Minibinder variants against molybdenum cofactor biosynthesis protein MoaE

Target, MoaE from Chloroflexota: MVEVTQDPITPDLIIDRVRGESSNGATVSFIGSLRGYSADGRRLRFAECEENQQAAEKLLREVGDEVRARWSLEDVAICHRVGRIEVGDVIMVVAIAAPHRQEAFEACQYAVDRAKENILIREVL

Starting binder, 65 residues: GLTEEEKLRAFKEKLLRNVGPKLFERMFAKWLEKNGLAGEFTEETQRAFLRDMLEEYKHVHYTSI

Predicted structure:
Amino acid sequence: MVEVTQDPITPDLIIDRVRGESSNGATVSFIGSLRGYSADGRRLRFAECEENQQAAEKLLREVGDEVRARWSLEDVAICHRVGRIEVGDVIMVVAIAAPHRQEAFEACQYAVDRAKENILIREVL
Amino acid sequence: GLTEEEKLRAFKEKLLRNVGPKLFERMFAKWLEKNGLAGEFTEETQRAFLRDMLEEYKHVHYTSI
């Protein structure tokens, strides 16, 4: 499942979409939220993700396809926020279910890193 | 004090650490399009891009999740 939305993200709903398959013993998730301070310590007012929604969906579907192929996993969910994002809001959730924890950790990290390479966040100070 | 060249070089390094090379190149390409310089990837145009980004940095930081 891949979703790009302007609406607030509820991580539990995303994680629940990959849980429940009886062959999977592990679920790993990443929940990225907007911090209140920039890397240099200045206070943020809010952030914006100006990525085109369809382009971001296509890119994240490619990431999901890579994970499914590379780890032979089917239970992948990626949800990313676009538009205006308030401090404390969830920006992205990645959830991976796998037979064992090592695949789940590796695949989740890969998906997060691929998304980071391609999705820009604009922090307004 | 620092020359403009030294300031732009230091800022480029900071921006690359924050967003990585792929997003940096995409930002530069979008800036070129916006400024009527599409496809003109030169040291001169990159300095102009960095000068604009450095001024913006007072109010906006670019990063990735």
């Amino acid at each position: 499942m891949v979703e790009v939305t302007q609406d607030p993200i509820t991580p539990d709903l995303i994680i629940d979409r990959v849980r429940g398959e009886s062959s999977n013993g592990a679920t790993v998730s990443f929940i990225g939220s907007l911090r209140g301070y920039s890397a240099d310590g200045r206070r943020l007012r809010f952030a914006e993700c100006e990525e085109n929604q369809q382009a971001a969906e296509k890119l994240l579907r490619e990431v999901g396809d890579e994970v499914r192929a590379r780890w032979s996993l089917e239970d992948v969910a990626i949800c990313h926020r676009v538009g205006r994002i308030e401090v404390g809001d969830v920006i992205m959730v990645v959830a991976i279910a796998a037979p064992h924890r090592q695949e789940a950790f590796e695949a989740c990290q890969y998906a997060v890193d691929r998304a980071k390479e391609n999705i820009l966040i604009r922090e307004v100070l | 004090g620092l020359t403009e060249e030294e300031k732009l070089r230091a800022f480029k390094e900071k921006l690359l650490r924050n967003v990585g090379p792929k997003l940096f190149e995409r930002m530069f390409a979008k800036w070129l399009e916006k400024n009527g310089l599409a496809g003109e990837f030169t040291e001169e145009t990159q300095r102009a891009f960095l000068r604009d980004m450095l001024e913006e940095y007072k109010h906006v930081h670019y990063t990735s999740i």

The site centred on the target's Leu120 to Val124 strand and the helix and loop leading into it. The binder's C-terminal strand paired with that strand through backbone hydrogen bonds, while its first two helices lay against target Glu117 to Leu120. All structures and outcomes here came from computation, not from measured binding. Each variant was made from and compared with the template, the best design up to that point, and a mutation was kept only if it improved the prediction.

Variant 1. Leucine 23 to asparagine changed a residue in the binder's second helix that packed against target Glu117, Asn118, Ile119 and Leu120. As a result, predicted affinity was lost. The model could not place the variant reliably, probably because a polar amide was a poor substitute for leucine on this partly hydrophobic patch.

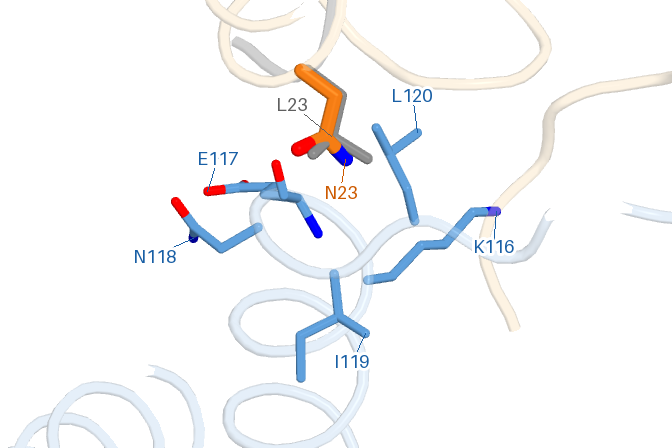
Leucine 23 to asparagine near target Glu117 to Leu120, with the old side chain gray, the new one orange and target residues blue. In every panel, a dashed line is a polar contact in that particular model; only those that persist from model to model count as bonds in the text.

Variant 2. Valine 60 to threonine altered a binder strand residue that rested on target Arg122. The complex was predicted to form less readily. Threonine still lay against Arg122, so the contacts did not explain the loss, though a hydroxyl may have suited that surface less than a methyl.

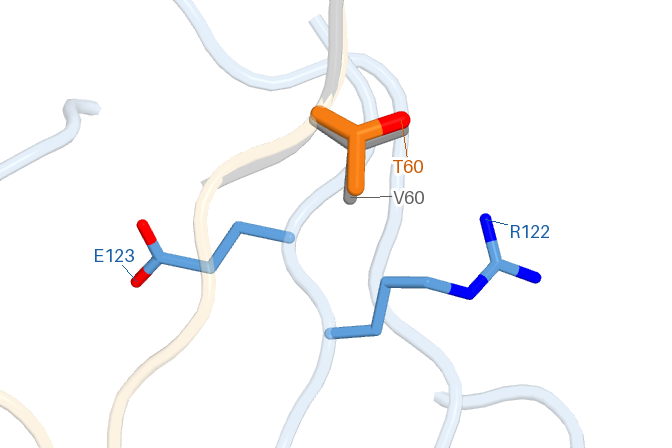
Valine 60 to threonine beside target Arg122 and Glu123.

Variant 3. Tyrosine 57 to proline replaced a residue in the binder's third helix that only grazed target Asp40, Arg42 and Leu125. Predicted binding strength seemed far lower than the template's. No dependable binding mode emerged. Proline has a constrained backbone and no amide hydrogen, and may have distorted the helix leading into the strand.

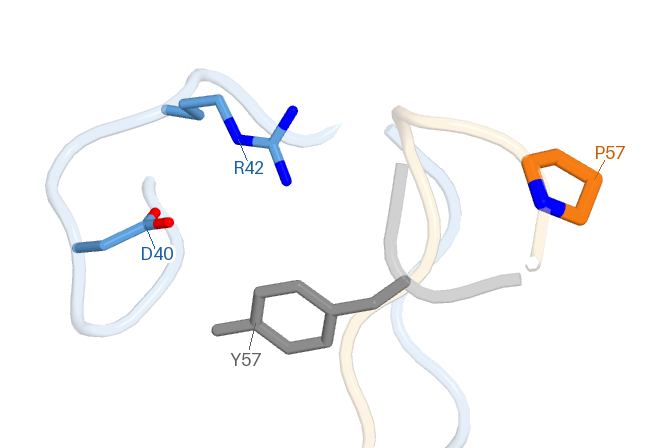
Tyrosine 57 to proline, overlaid on the template's pose, near target Asp40 and Arg42.

Variant 4. Methionine 27 to tyrosine was evaluated at a position in the binder's second helix that packed on target Leu120. The result was a much looser predicted binder. Its placement was uncertain, and the rigid, polar-tipped ring plausibly fitted poorly where flexible methionine had sat.

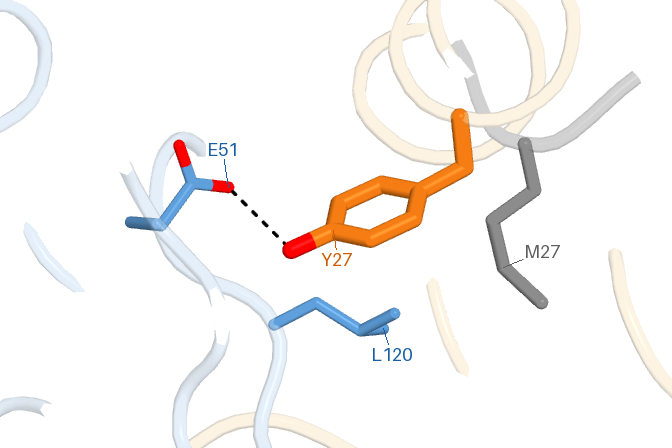
Methionine 27 to tyrosine near target Glu51 and Leu120.

Variant 5. Leucine 23 to glutamine returned to the binder residue covering target Glu117 to Leu120. The mutation cost a great deal of predicted affinity. Again the docking was unreliable, and the losses with amides of both lengths suggested a need for a nonpolar side chain.

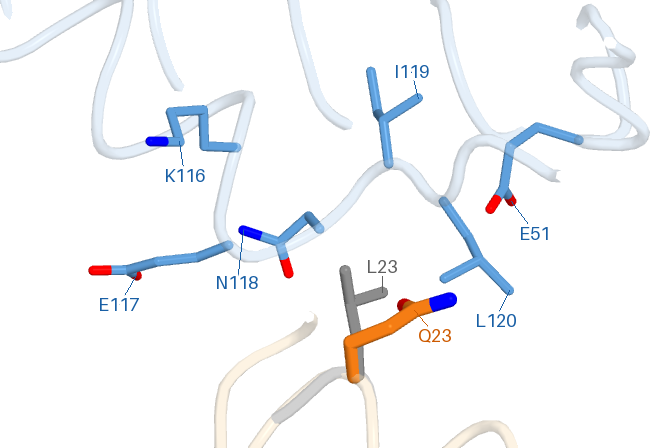
Leucine 23 to glutamine, overlaid on the template's pose, near target Glu117 to Leu120.

Variant 6. Tyrosine 62 to leucine removed a ring on the binder's strand that lay across target Leu120 and Arg122. The complex was expected to form far less readily. The model settled on no trustworthy arrangement. Leucine, though hydrophobic, presumably lacked the reach and flat face to cover both residues.

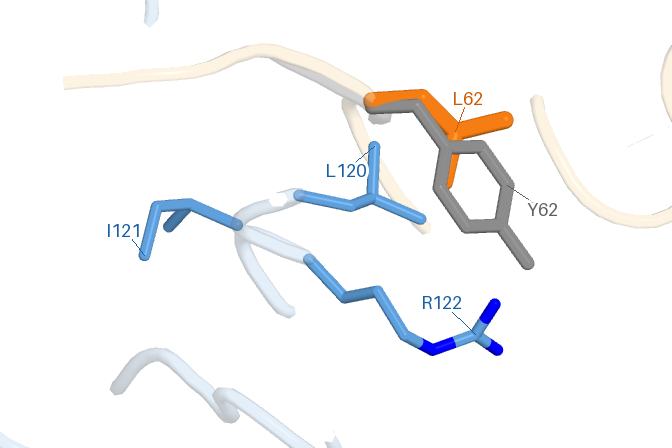
Tyrosine 62 to leucine beside target Leu120, Ile121 and Arg122.

Variant 7. Lysine 22 to proline changed a residue in the binder's second helix that formed a salt bridge with target Glu117 and a hydrogen bond with Asn118, close to the like charge of Arg114. Computed binding strength seemed lower than the template's. Proline only brushed Glu117, and losing both polar interactions apparently outweighed any relief from repulsion.

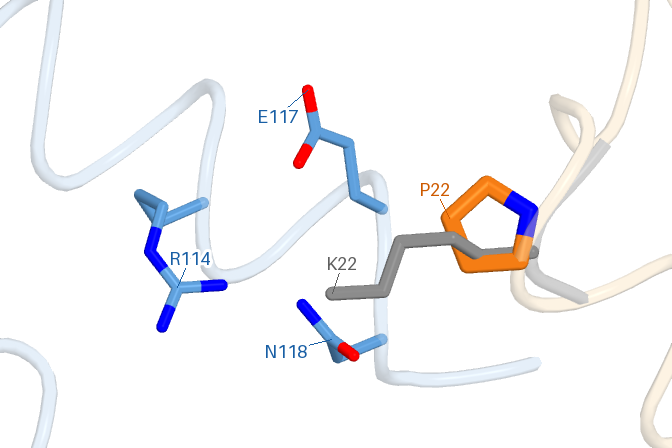
Lysine 22 to proline near target Arg114, Glu117 and Asn118.

Variant 8. Isoleucine 65 to phenylalanine was evaluated at the binder's last residue, which packed on target Phe30, Gly32, Ile91, Met92 and Lys116. The variant was predicted to bind about as tightly as the template. Phenylalanine left Met92, reached Ser33 and hydrogen bonded to Lys116 through its backbone, changes that seemed to cancel out.

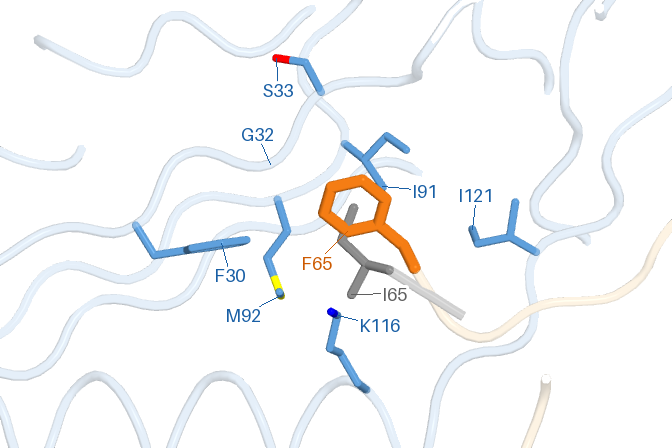
Isoleucine 65 to phenylalanine among target Phe30, Gly32, Ser33, Ile91, Met92 and Lys116.

Variant 9. Threonine 63 to tryptophan altered a binder strand residue that paired with the backbone of target Ile121 and packed on Ile121 and Glu123. Much predicted affinity was lost as a result. The complex could not be modelled with confidence, perhaps because the broad, rigid indole crowded the paired strands.

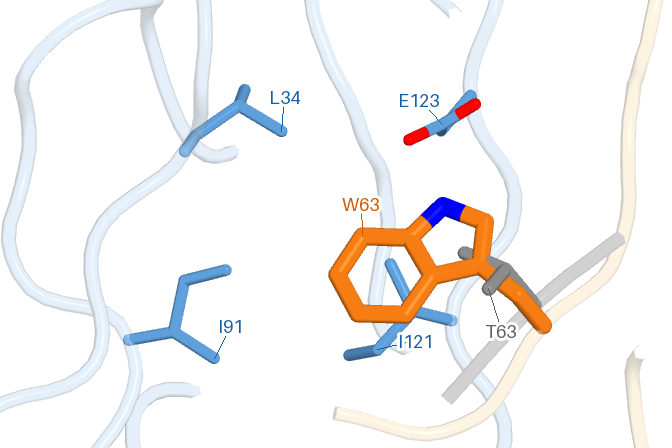
Threonine 63 to tryptophan near target Leu34, Ile91, Ile121 and Glu123.

Variant 10. Methionine 27 to phenylalanine revisited the binder's contact with target Leu120. The complex was predicted to form less readily, and its geometry was left in doubt. The loss was smaller than with tyrosine, suggesting that the ring was itself a poor fit and the hydroxyl an added burden.

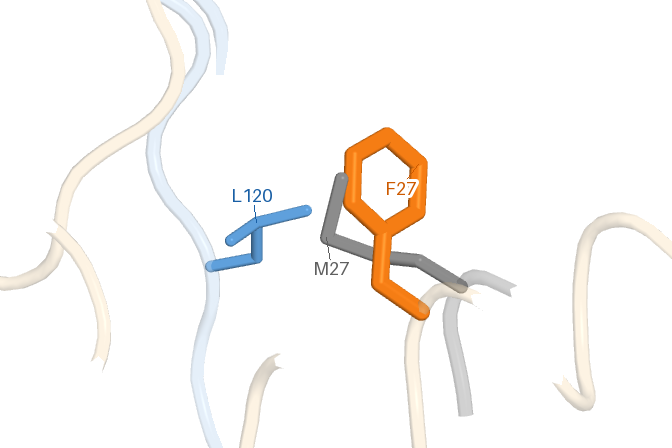
Methionine 27 to phenylalanine beside target Leu120.

Variant 11. Isoleucine 65 to leucine reshaped the binder's terminal side chain, which lay against target Phe30, Gly32, Ile91, Met92 and Lys116. Predicted binding strength seemed level with the template's. Leucine kept all these contacts except Lys116, so the patch appeared tolerant of different large hydrophobic shapes.

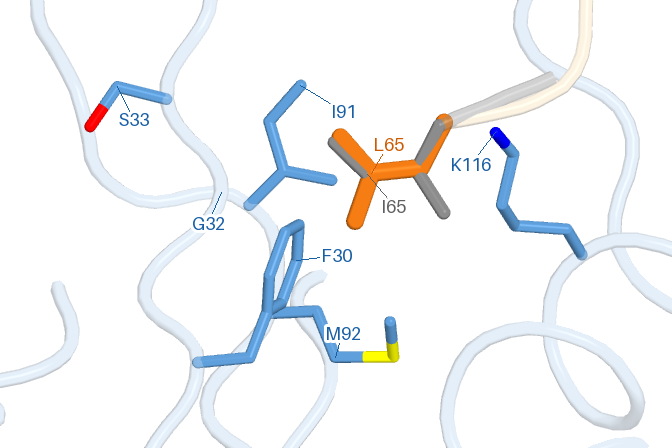
Isoleucine 65 to leucine among target Phe30, Gly32, Ile91, Met92 and Lys116.

Variant 12. Histidine 61 to glycine was evaluated in the binder's strand, where histidine paired with the backbone of target Glu123 and packed on Leu125. The result was a far looser predicted binder, with no well-defined position on the target. Glycine removed the side chain and probably made the strand too flexible to pair well.

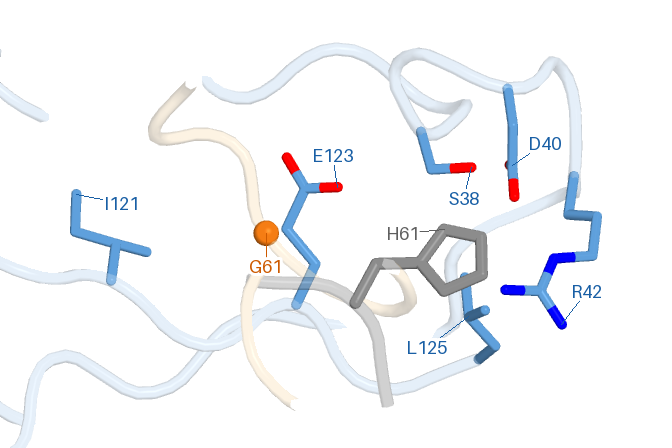
Histidine 61 to glycine near target Ser38, Glu123 and Leu125.

Variant 13. Tyrosine 57 to serine shortened the binder residue that skimmed target Asp40, Arg42 and Leu125. Predicted affinity was gained, and this variant became the template. The Ser57 backbone hydrogen bonded to target Arg42, and binder His61 gained a hydrogen bond to target Glu123. A small residue without proline's constraints may have let this segment settle closer.

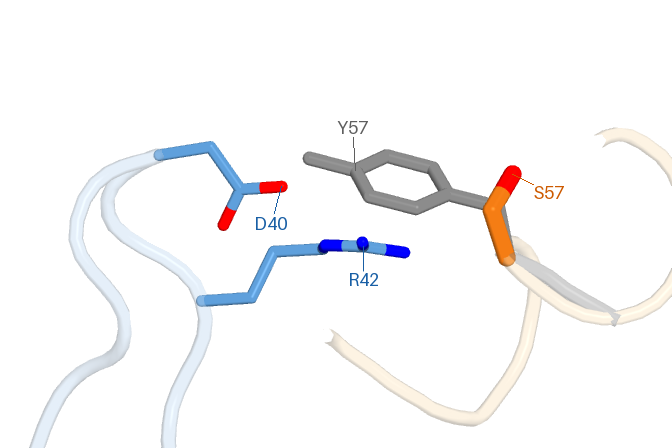
Tyrosine 57 to serine near target Asp40 and Arg42.

Variant 14. Threonine 63 to arginine, made on the Ser57 template, changed the binder residue lying against target Ile121 and Glu123. The complex was expected to form about as readily as before. Arginine kept the backbone pairing and formed a salt bridge with Glu123. That gain was possibly offset by the like charge of target Arg35, lost packing on Ile121, and the loss of a hydrogen bond from binder Ser64 to the target's Lys116 backbone.

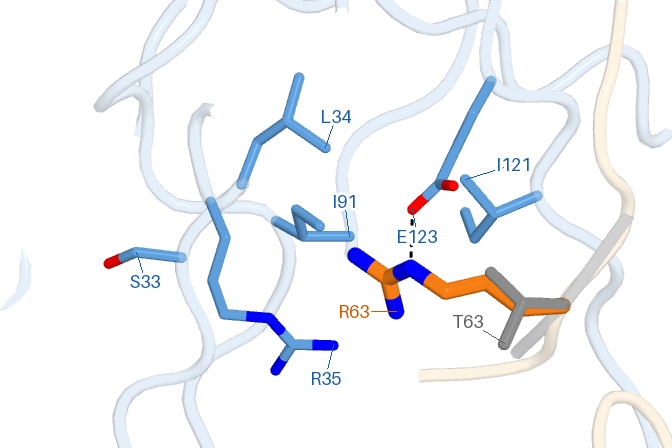
Threonine 63 to arginine near target Arg35, Ile121 and Glu123.

Variant 15. Methionine 27 to lysine put a charge where the binder packed on target Leu120. Modelled binding strength seemed lower than the template's. Lysine left Leu120 for a salt bridge with target Glu50, which apparently did not repay the lost packing. Together with the aromatic variants, this pointed to a need for a side chain both flexible and nonpolar.

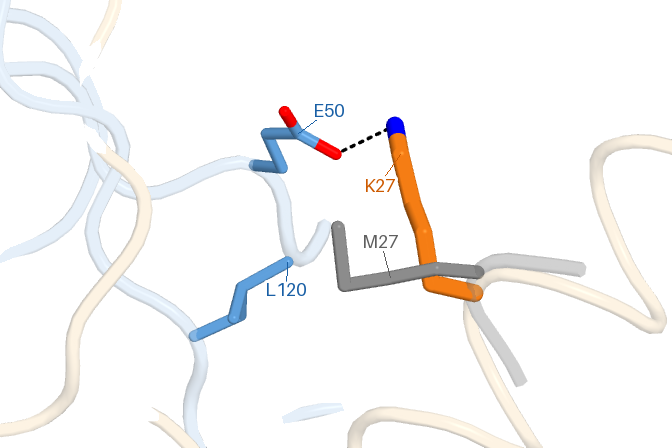
Methionine 27 to lysine near target Glu50 and Leu120.

Variant 16. Isoleucine 65 to threonine was evaluated at the binder's terminus, which rested on target Phe30, Gly32, Ile91, Met92 and Lys116. The variant was a far tighter predicted binder and became the template. Threonine hydrogen bonded to target His80 and packed on His80, Ala115, Lys116, Ile119 and Ile121, while its backbone bonded to Lys116 and to the backbone of Ile119. Binder Ser64 lost its bond to target Lys116, but the new anchor and longer strand pairing likely more than compensated.

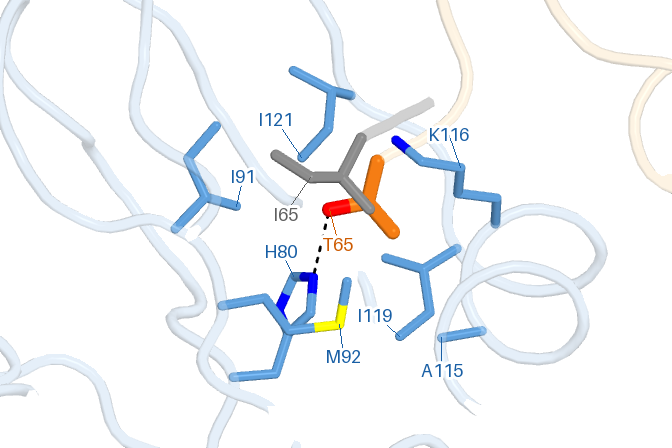
Isoleucine 65 to threonine among target His80, Ala115, Lys116, Ile119 and Ile121.

Variant 17. Threonine 65 to valine put a methyl in place of the hydroxyl on the binder residue bonded to target His80, Lys116 and Ile119. Predicted affinity fell sharply as a result. Valine packed on target Phe30, His80, Ile91 and Met92 with none of threonine's hydrogen bonds, although binder Ser64 regained its own. Since the two residues are nearly the same shape, threonine's advantage probably came from its hydroxyl rather than its size.

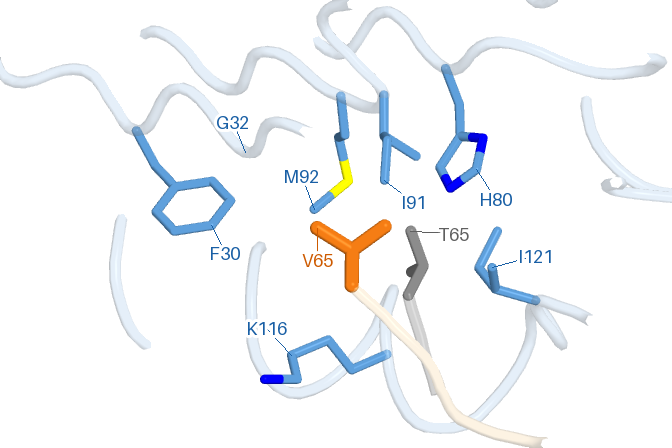
Threonine 65 to valine among target Phe30, His80, Ile91 and Met92.

Variant 18. Threonine 63 to arginine, at the binder's contact with target Ile121 and Glu123, was repeated on the template carrying Ser57 and Thr65. The complex was predicted to form more readily, and the mutation was kept. Arginine again paired with the Ile121 backbone and formed a salt bridge with Glu123, despite nearby target Arg35 and Lys116. This time it stayed packed on Ile121, and binder Ser64 had no bond left to lose, which may explain the difference from variant 14.

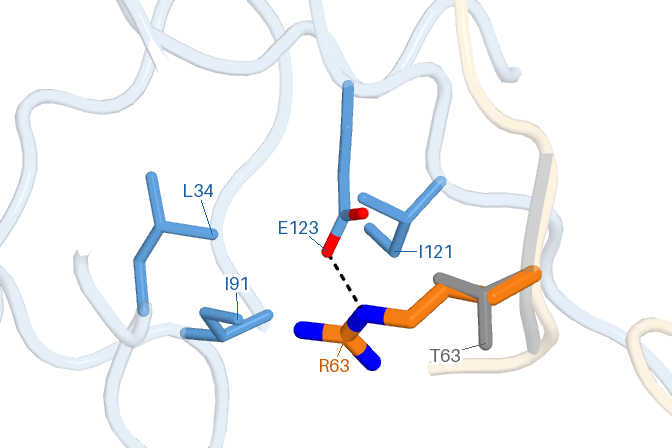
Threonine 63 to arginine near target Leu34, Ile91, Ile121 and Glu123.

The best design overall combined tyrosine 57 to serine, threonine 63 to arginine and isoleucine 65 to threonine. It was predicted to bind far better than the starting design, with a confidently modelled interface.

Final binder: GLTEEEKLRAFKEKLLRNVGPKLFERMFAKWLEKNGLAGEFTEETQRAFLRDMLEESKHVHYRST

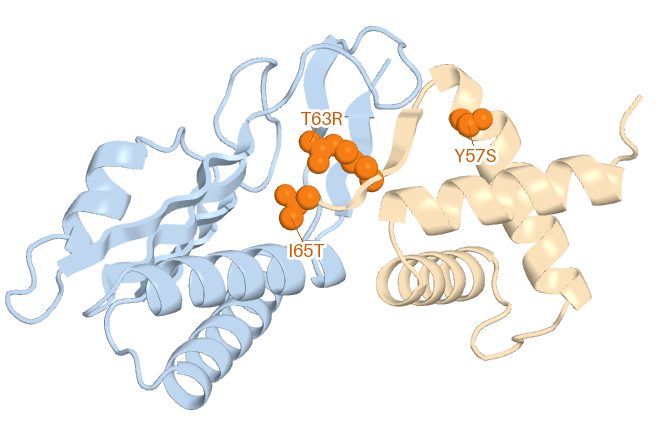
The final complex, with the target pale blue, the binder pale orange and the side chains that differ from the start as orange spheres.

The predictions favored a binder strand paired along the target from Ile119 to Leu125 and ending in threonine at 65, whose hydroxyl could reach target His80. Along that strand they preferred valine at 60 against target Arg122, histidine at 61 beside Glu123 and Leu125, and an aromatic ring at 62 over Leu120 and Arg122. Arginine at 63 helped, but only once Thr65 was present. In the binder's helices, they favored nonpolar Leu23 and flexible Met27 on target Leu120, Lys22 near Glu117 and Asn118, and a small serine at 57 beside Arg42.

The choices to avoid, by the same predictions, were amides at binder position 23, rings or a positive charge at 27, proline at 22 or 57, threonine at 60, glycine at 61, leucine at 62, tryptophan at 63 and a purely hydrophobic side chain at 65.